A lysine on a helix of the target, the GTP-binding protein LepA from Bacteroidota, sits where two kinds of chemistry meet. In the starting antibody Fv, aromatic rings lie against it while aspartates pair with its charged tip.

Target sequence: MTTYIAQFTAKHQILQVEQNSIFIWRQESGAIDTSLLEDKIKRESALHFYELVAGEDYDINQEDILVTIEKTQAFSG

Starting Fv: VH: QVQLVQSGAEVKKPGASVKVSCKASGYTFTKFDIHWVRQAPGQGLEWMGYIKPKNGRTKYNEKFKGKATMTSDTSASTAYMELSSLRSDDTAVYYCARGVRLFSLSLGYWGQGTTVTVSS VL: DIVMTQSPSTLSASVGDRVTITCKASQSIFDDLAWYQQKPGKAPKLLISDATTLQSGVPSRFSGSGSGTEFTLTISSLQPDDFATYFCQQAYMPPLTFGQGTKLEIK

Predicted starting complex, target first:
Amino acid sequence: MTTYIAQFTAKHQILQVEQNSIFIWRQESGAIDTSLLEDKIKRESALHFYELVAGEDYDINQEDILVTIEKTQAFSG
Amino acid sequence: QVQLVQSGAEVKKPGASVKVSCKASGYTFTKFDIHWVRQAPGQGLEWMGYIKPKNGRTKYNEKFKGKATMTSDTSASTAYMELSSLRSDDTAVYYCARGVRLFSLSLGYWGQGTTVTVSS
Amino acid sequence: DIVMTQSPSTLSASVGDRVTITCKASQSIFDDLAWYQQKPGKAPKLLISDATTLQSGVPSRFSGSGSGTEFTLTISSLQPDDFATYFCQQAYMPPLTFGQGTKLEIK
């Protein structure tokens, strides 16, 4: 098991708000599936945007969120 | 005190339809999806799909497309699942369930189950 | 579809034993794994979400570990109330899929 860190930007295409943050996960050493990683981050960001807009008056749809993975890093040890 | 209360057991003949209800209380009904999960006698759990009560959109497990129809009535805080063209292998317990928190697919709250028996 | 494979299918154990149930996903699901307990005639009960997060009211003898594709549920000291069937479930994406279950029986 190796710890990975991704620096990402998530942008809500309709609300025009951004989240710049890191996502940390563990997996066996090897290739990172960026499609799966983007989908995972998209769901995490949906909750972030929902909380940001006070939730009840706006419906956050994950399909309106665009995720860009800026960098990934691995801990070797 | 999130609670999901389902309609009672049903006995049906092959070819009939059945509509199971799931009444929600203790939370804002339109904020959470309602999932349906089936369990055939002595078998494991199968996810059938969900409905988003806020807009009526559904996502079905491909296995149950054409068999199951999921709807909801926001004014009654109730979700429904209709099974059509019943066959004996549709005999199962059917559960409704809700995510443990917003945007979670971990099912934290479950109805008591509705047994549907299909026999000749 | 993400296939969830549990082992063992049946586990015989005594009160006080430490037991481990394993679950393997056919692809990475990150930490999006749930564990359920089910007793005959009852709905499943969520024990653990997000691979490691113990749900409110669940005894601390239950714990979960793992990330990616391999996960474990551990009961540190079996109690009589723990004899049940256990399911893992990937909570990463639809269609939601469950392991086939592990029946924990008294020895």
């Amino acid at each position: 098991m190796t710890t990975y860190i991704a620096q990402f930007t998530a942008k809500h295409q309709i609300l025009q708000v951004e989240q710049n943050s890191i996502f940390i996960w563990r997996q066996e050493s090897g290739a990172i599936d960026t499609s799966l990683l983007e989908d995972k981050i998209k769901r995490e960001s949906a909750l972030h945007f929902y909380e940001l807009v006070a939730g009840e008056d706006y419906d956050i749809n994950q399909e309106d969120i665009l995720v860009t993975i800026e960098k990934t890093q691995a801990f070797s040890g | 005190q999130v609670q999901l209360v389902q309609s009672g057991a049903e006995v049906k003949k092959p070819g009939a339809s059945v509509k199971v209800s799931c009444k929600a209380s203790g939370y804002t009904f339109t904020k959470f999806d309602i999932h349906w999960v089936r369990q055939a006698p002595g078998q494991g759990l199968e996810w059938m799909g969900y409905i988003k009560p806020k807009n009526g959109r559904t996502k079905y497990n491909e296995k149950f497309k054409g068999k199951a129809t999921m709807t909801s009535d926001t004014s009654a805080s109730t979700a429904y699942m209709e099974l059509s063209s019943l066959r004996s292998d549709d005999t199962a317990v059917y559960y409704c369930a809700r995510g443990v928190r917003l945007f979670s697919l971990s099912l934290g709250y479950w109805g008591q189950g509705t047994t549907v028996t299909v026999s000749s | 579809d993400i296939v969830m494979t549990q082992s063992p299918s049946t586990l015989s154990a005594s009160v006080g034993d430490r037991v481990t149930i394993t679950c393997k996903a056919s692809q990475s699901i990150f930490d999006d794994l749930a564990w359920y307990q089910q007793k005959p005639g009852k709905a499943p009960k969520l024990l653990i979400s997000d691979a490691t997060t113990l749900q409110s009211g669940v005894p601390s003898r239950f714990s979960g570990s793992g990330s990616g594709t391999e996960f474990t549920l551990t009961i540190s000291s079996l109690q009589p109330d723990d004899f049940a069937t256990y399911f893992c479930q990937q909570a990463y994406m639809p269609p939601l899929t469950f392991g086939q279950g592990t029946k924990l029986e008294i020895k």

A structure prediction model supplies every structure here, and each effect on binding is inferred from how that model rates the interface, with nothing measured. Residues are numbered sequentially along each chain, without an antibody numbering scheme.

The lysine is target K40, surrounded by light-chain F30, D31, D32 and Y92. Elsewhere, heavy-chain L102 and F103 rest on target L47 and Y50. Each mutant is compared with the parent sequence, meaning the best design up to that point.

## Light-chain 28 and 31

What happens when light-chain S28T and D31N enter CDR-L1 together?

The pair is predicted to improve binding. Light-chain T28 only grazes target L36, as the serine does, while N31 offers target K40 a hydrogen bond in place of a salt bridge. Heavy-chain F103 gains contact with target I60, and light-chain F30 loses target F23. These contacts do not clearly explain the gain, and neither swap can be credited alone. Both carry forward.

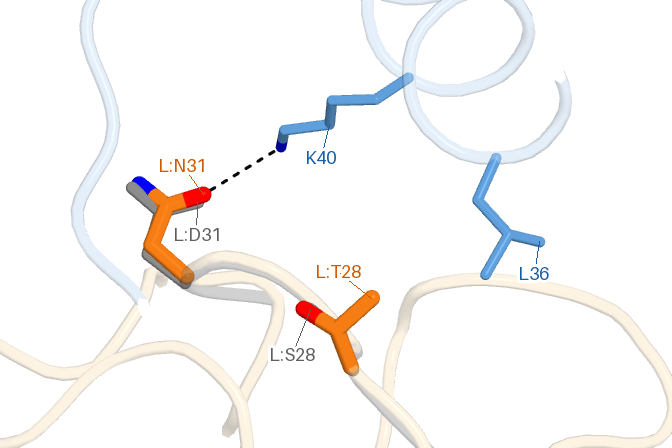
Light-chain D31N and S28T are shown with target L36 and K40, with old side chains in gray, new ones in orange and target residues in blue. In every panel, a dashed line is a polar contact in that particular model; the text follows the consensus of the predictions, so the two can differ.

## Light-chain 91

How does an arginine fare in CDR-L3, through light-chain A91R?

The modelled interface deteriorates sharply. The small alanine just brushes target R43, whereas the arginine brings a positive charge close to target K40. Heavy-chain F103 also loses target I60. Repulsion from this basic patch is a likely cause, perhaps along with crowding. The parent sequence stays.

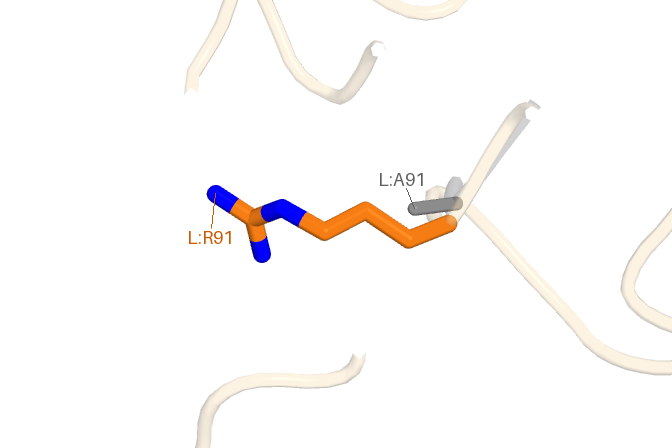
Light-chain A91R is shown with no target residue close enough to be drawn.

## Heavy-chain 54, light-chain 92 and 93

What comes of combining heavy-chain K54R with light-chain Y92V and M93T?

This mutant is computed to be favorable. Light-chain M93 has no stable partner, but T93 rests on target L36 and hydrogen bonds to target D39. With a methyl and a hydroxyl, threonine plausibly suits a spot between a leucine and an aspartate.

Light-chain V92 keeps the packing on target L36 and the backbone hydrogen bond to target R43, giving up the tyrosine's contact with K40 and its bond to the L36 backbone. Heavy-chain R54 lies against target D59, replacing the lysine's salt bridge to target D57. Heavy-chain L105 also reaches target R43, while light-chain T28 and F30 meet target Q27 and F23, respectively. The gain belongs to the set, and all three swaps join the parent sequence.

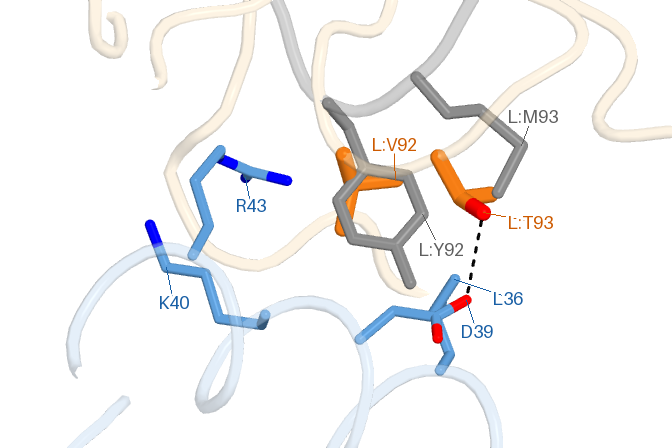
Light-chain Y92V and M93T appear with target L36, D39, K40 and R43.

## Heavy-chain 30 and 104, light-chain 91

How does the interface respond to heavy-chain T30N and S104E with light-chain A91R?

The combination is predicted to impair binding and is dropped. Heavy-chain N30 loses the threonine's faint touch on target D59, and heavy-chain 104 has no lasting contact before or after. Light-chain R91 sits near the like charges of target K40 and R43, where alanine makes a backbone hydrogen bond to R43. Light-chain T93 loses its bond to target D39, and light-chain F30 leaves target F23. The arginine is the main suspect, given its result alone.

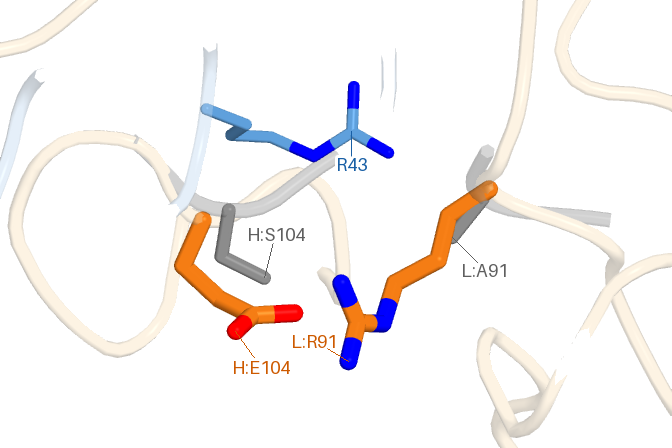
Light-chain A91R and heavy-chain S104E are drawn with target R43.

## Heavy-chain 54

What does heavy-chain R54K do by itself?

Predicted binding is about the same, so R54 stays. The lysine keeps the contact with target D59 and adds a salt bridge to target D57. Either long, positive side chain appears to suit this acidic stretch, which suggests that the earlier gain comes mainly from light-chain Y92V and M93T as a pair.

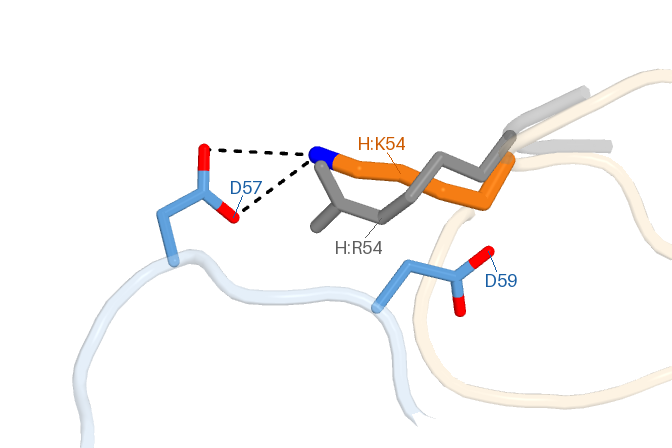
Heavy-chain R54K is shown beside target D57 and D59.

## Heavy-chain 102

What follows when heavy-chain L102P puts a proline into CDR-H3?

The swap is computed to be neutral. The leucine leans on target Y50, and the proline touches both Y50 and L47. Heavy-chain K31 trades its hydrogen bond to target Y50 for packing, while light-chain A91 and T93 lose their bonds to target R43 and D39. Added packing may offset the lost polar contacts. The parent sequence keeps leucine.

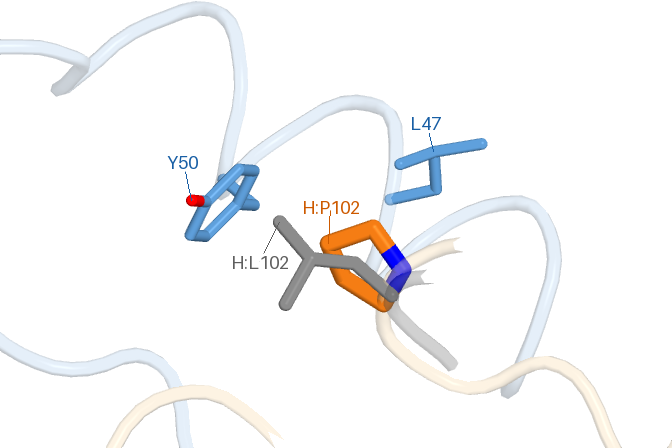
Heavy-chain L102P appears with target L47 and Y50.

## Heavy-chain 102, light-chain 30 and 31

Where do heavy-chain L102F and light-chain F30V and N31S take the design?

Together they are predicted to impair binding severely, and none is kept. Light-chain F30 spans target F23, W25, L36, L37 and K40, but valine reaches only W25. Light-chain S31 loses the asparagine's slight touch on target K40. Heavy-chain F102 rests on target Y50 as leucine does, although heavy-chain K31 loses its hydrogen bond there. The likeliest explanation is that valine is too short to cover the hydrophobic patch, but this mutant does not isolate it.

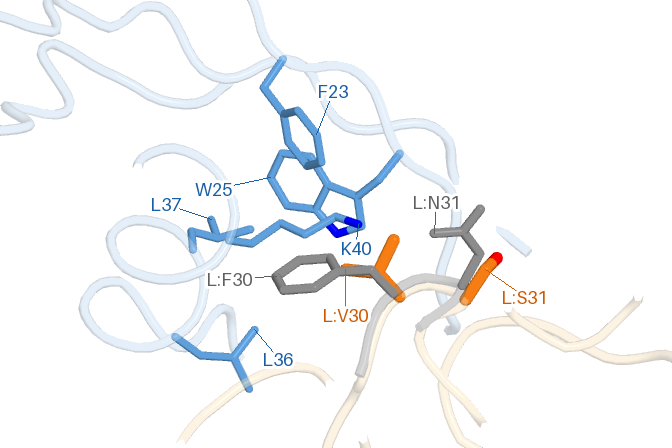
Light-chain F30V and N31S are shown with target F23, W25, L36, L37 and K40.

## Heavy-chain 52

What is the effect of heavy-chain K52N in CDR-H2?

The modelled interface holds about level. The lysine skims target N61 and E63, and the asparagine forms a hydrogen bond to N61. Such a bond may do little more than replace one to water. The lysine remains.

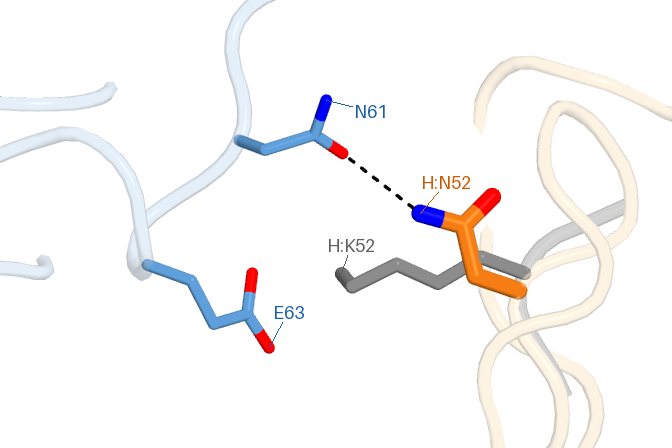
Heavy-chain K52N is drawn with target N61 and E63.

## Heavy-chain 30, light-chain 91 and 93

How does heavy-chain T30D fare alongside light-chain A91I and T93H?

This set is computed to be unfavorable and is left behind. Light-chain I91 keeps the backbone hydrogen bond to target R43, and light-chain H93 preserves the threonine's contacts with target L36 and D39. Heavy-chain D30 loses a marginal contact with target D59, and light-chain F30 loses target F23. The contacts explain little here. Extra bulk in CDR-L3, or an acid near target D59, could be responsible.

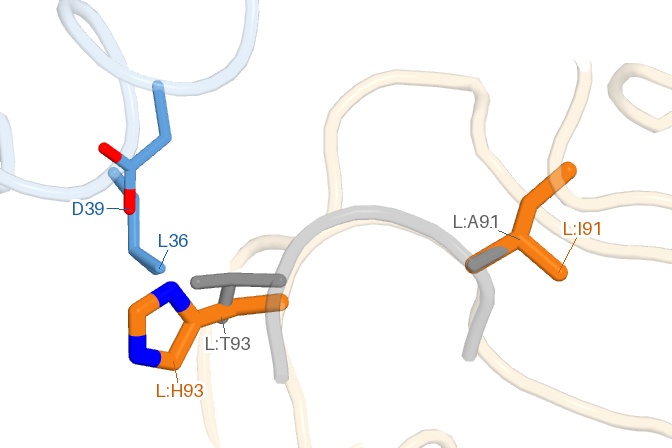
Light-chain T93H and A91I appear beside target L36 and D39.

## Heavy-chain 55

What happens when heavy-chain N55S shortens a polar side chain?

Binding is predicted to change little. The asparagine lightly touches target D59 and N61, while the serine has no regular partner. Nearby, heavy-chain K52 settles against target N61, and heavy-chain R57 gains a salt bridge to target D64. The swapped position seems peripheral, and the parent sequence stands.

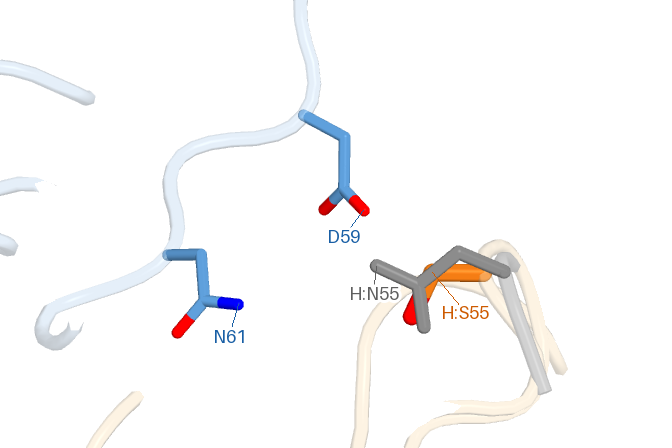
Heavy-chain N55S is shown with target D59 and N61.

## Heavy-chain 52, 54 and 102

What do heavy-chain K52N, R54K and L102P do in one mutant?

They are computed to be neutral together, as they are separately. Heavy-chain N52 hydrogen bonds to target N61, K54 adds its salt bridge to target D57, and P102 stays on target Y50. Heavy-chain K31 loses its bond to that tyrosine. New polar contacts along this edge seem to bring little net benefit, and none of the swaps carries forward.

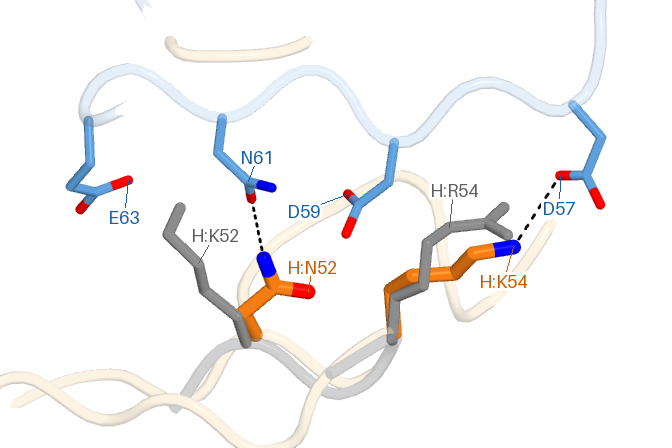
Heavy-chain R54K and K52N are drawn with target D57, D59, N61 and E63.

## Light-chain 28

What does removing a methyl group through light-chain T28S do?

The modelled interface improves, and serine returns to the parent sequence. Threonine simply lies against target Q27, whereas serine also hydrogen bonds to it, although light-chain F30 loses target F23. The smaller side chain may place its hydroxyl more easily. The same serine lacks this bond in the starting design, so its value probably depends on the surrounding residues.

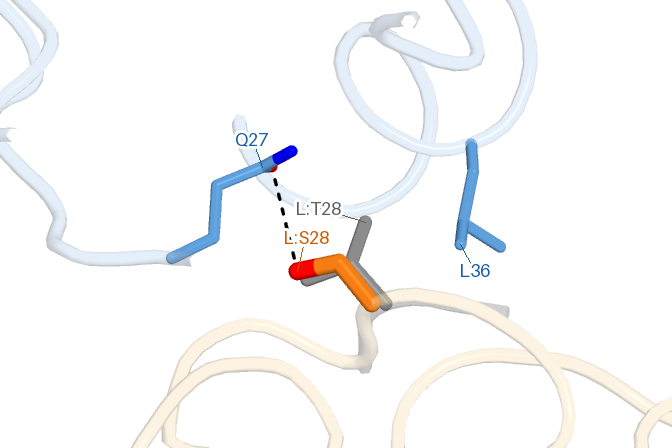
Light-chain T28S appears with target Q27 and L36.

## Glycine and valine in CDR-L1

How do light-chain S28G and N31V affect the interface?

No clear change in binding is predicted. Glycine gives up the serine's hydrogen bond and packing with target Q27 and only grazes target L36. Valine loses the asparagine's faint contact with target K40. Light-chain F30 regains target F23, which may compensate, so the bond to Q27 appears dispensable. Neither swap is adopted.

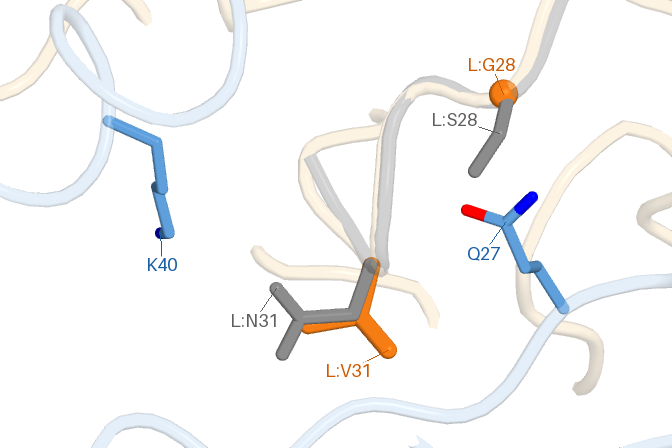
Light-chain S28G and N31V are shown with target Q27 and K40.

## Light-chain 30 and 31

What results from pairing light-chain F30L with N31D?

The pair is computed to be roughly neutral, leaving the parent sequence as it is. Leucine covers target W25, L36, L37 and K40 as phenylalanine does, and reaches F23 too. Light-chain D31 finds no consistent partner. Heavy-chain F103 gains target R43, while heavy-chain R54 loses its salt bridge to target D59 and light-chain I2 leaves target L36. A sufficiently long hydrophobic side chain seems to serve at light-chain 30 even without a ring.

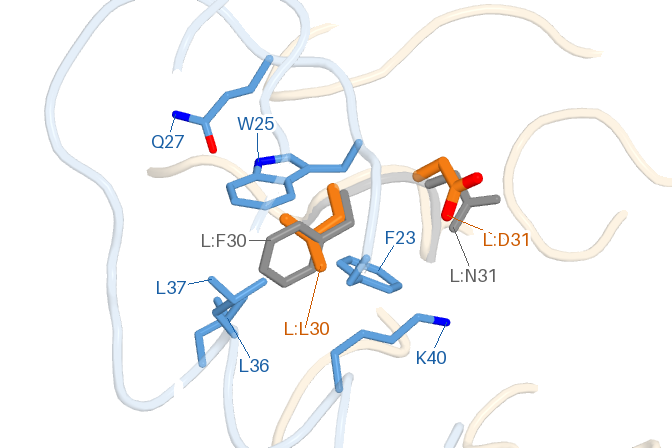
Light-chain F30L and N31D are drawn with target F23, W25, Q27, L36, L37 and K40.

## Heavy-chain 32 and 54, light-chain 31

What about heavy-chain F32Y and R54K with light-chain N31D?

Predicted binding stays much the same. Neither ring at heavy-chain 32 engages the target. Heavy-chain K54 touches target D59 without the arginine's salt bridge, while light-chain D31 forms one with target K40. Heavy-chain N55 adds hydrogen bonds to target D59 and N61. These polar gains and losses may cancel, and the swaps are not retained.

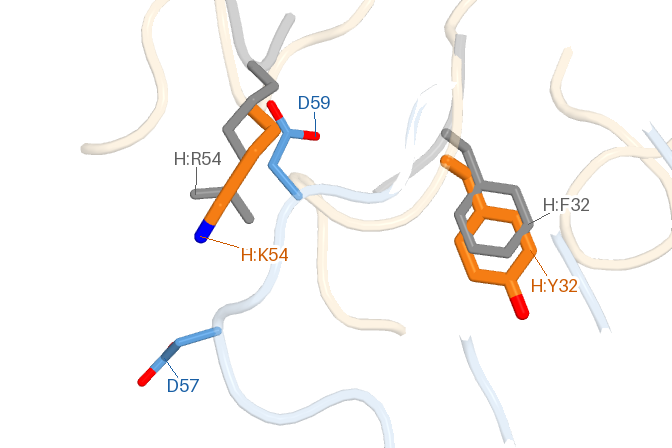
Heavy-chain R54K and F32Y appear with target D57 and D59.

## Light-chain 31

What does light-chain N31D do alone?

The modelled interface is about as good as before, so asparagine stays. Aspartate turns a glancing contact with target K40 into a salt bridge. Light-chain D32 already pairs with that lysine, so another acid may gain little beyond what it costs to shed its water.

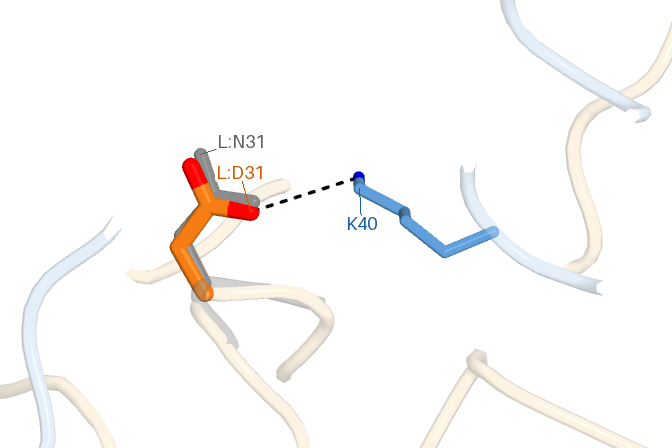
Light-chain N31D is shown beside target K40.

## The overall best design

The mutant made by light-chain T28S ranks highest and is predicted to bind far better than the start, with a confidently modelled interface. It differs from the start by heavy-chain K54R and light-chain D31N, Y92V and M93T.

Final Fv: VH: QVQLVQSGAEVKKPGASVKVSCKASGYTFTKFDIHWVRQAPGQGLEWMGYIKPRNGRTKYNEKFKGKATMTSDTSASTAYMELSSLRSDDTAVYYCARGVRLFSLSLGYWGQGTTVTVSS VL: DIVMTQSPSTLSASVGDRVTITCKASQSIFNDLAWYQQKPGKAPKLLISDATTLQSGVPSRFSGSGSGTEFTLTISSLQPDDFATYFCQQAVTPPLTFGQGTKLEIK

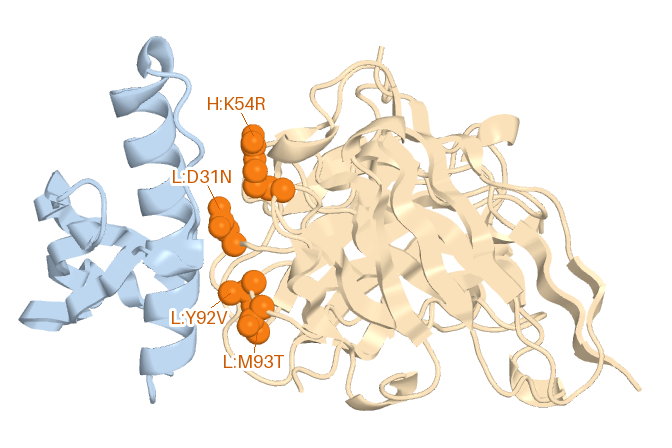
The whole final complex is shown with the target in pale blue, the binder in pale orange and the side chains that differ from the start as orange spheres.

## What this target wants

The predictions favor a light chain that covers the hydrophobic patch at target W25, L36 and L37 and complements the charges beside it. That means phenylalanine or leucine at light-chain 30, and valine and threonine together at light-chain 92 and 93, against target L36 and D39. Serine is preferred to threonine at light-chain 28 in this setting, and alanine fares best at light-chain 91.

Light-chain D32 pairs with target K40 and R43, heavy-chain F103 covers target A46, L47, Y50 and I60, and heavy-chain R57 pairs with target E63. None of these is varied, so their importance is inferred from contacts alone. Heavy-chain 54 accepts either lysine or arginine, and heavy-chain 52, 55 and 102 and light-chain 31 also allow some variety.

The predictions argue most directly against arginine at light-chain 91, next to the target's basic patch. Bulk at that position and a short side chain at light-chain 30 also look risky, though that evidence comes from combined swaps. An added salt bridge or hydrogen bond at the edge of the site often leaves predicted binding where it is.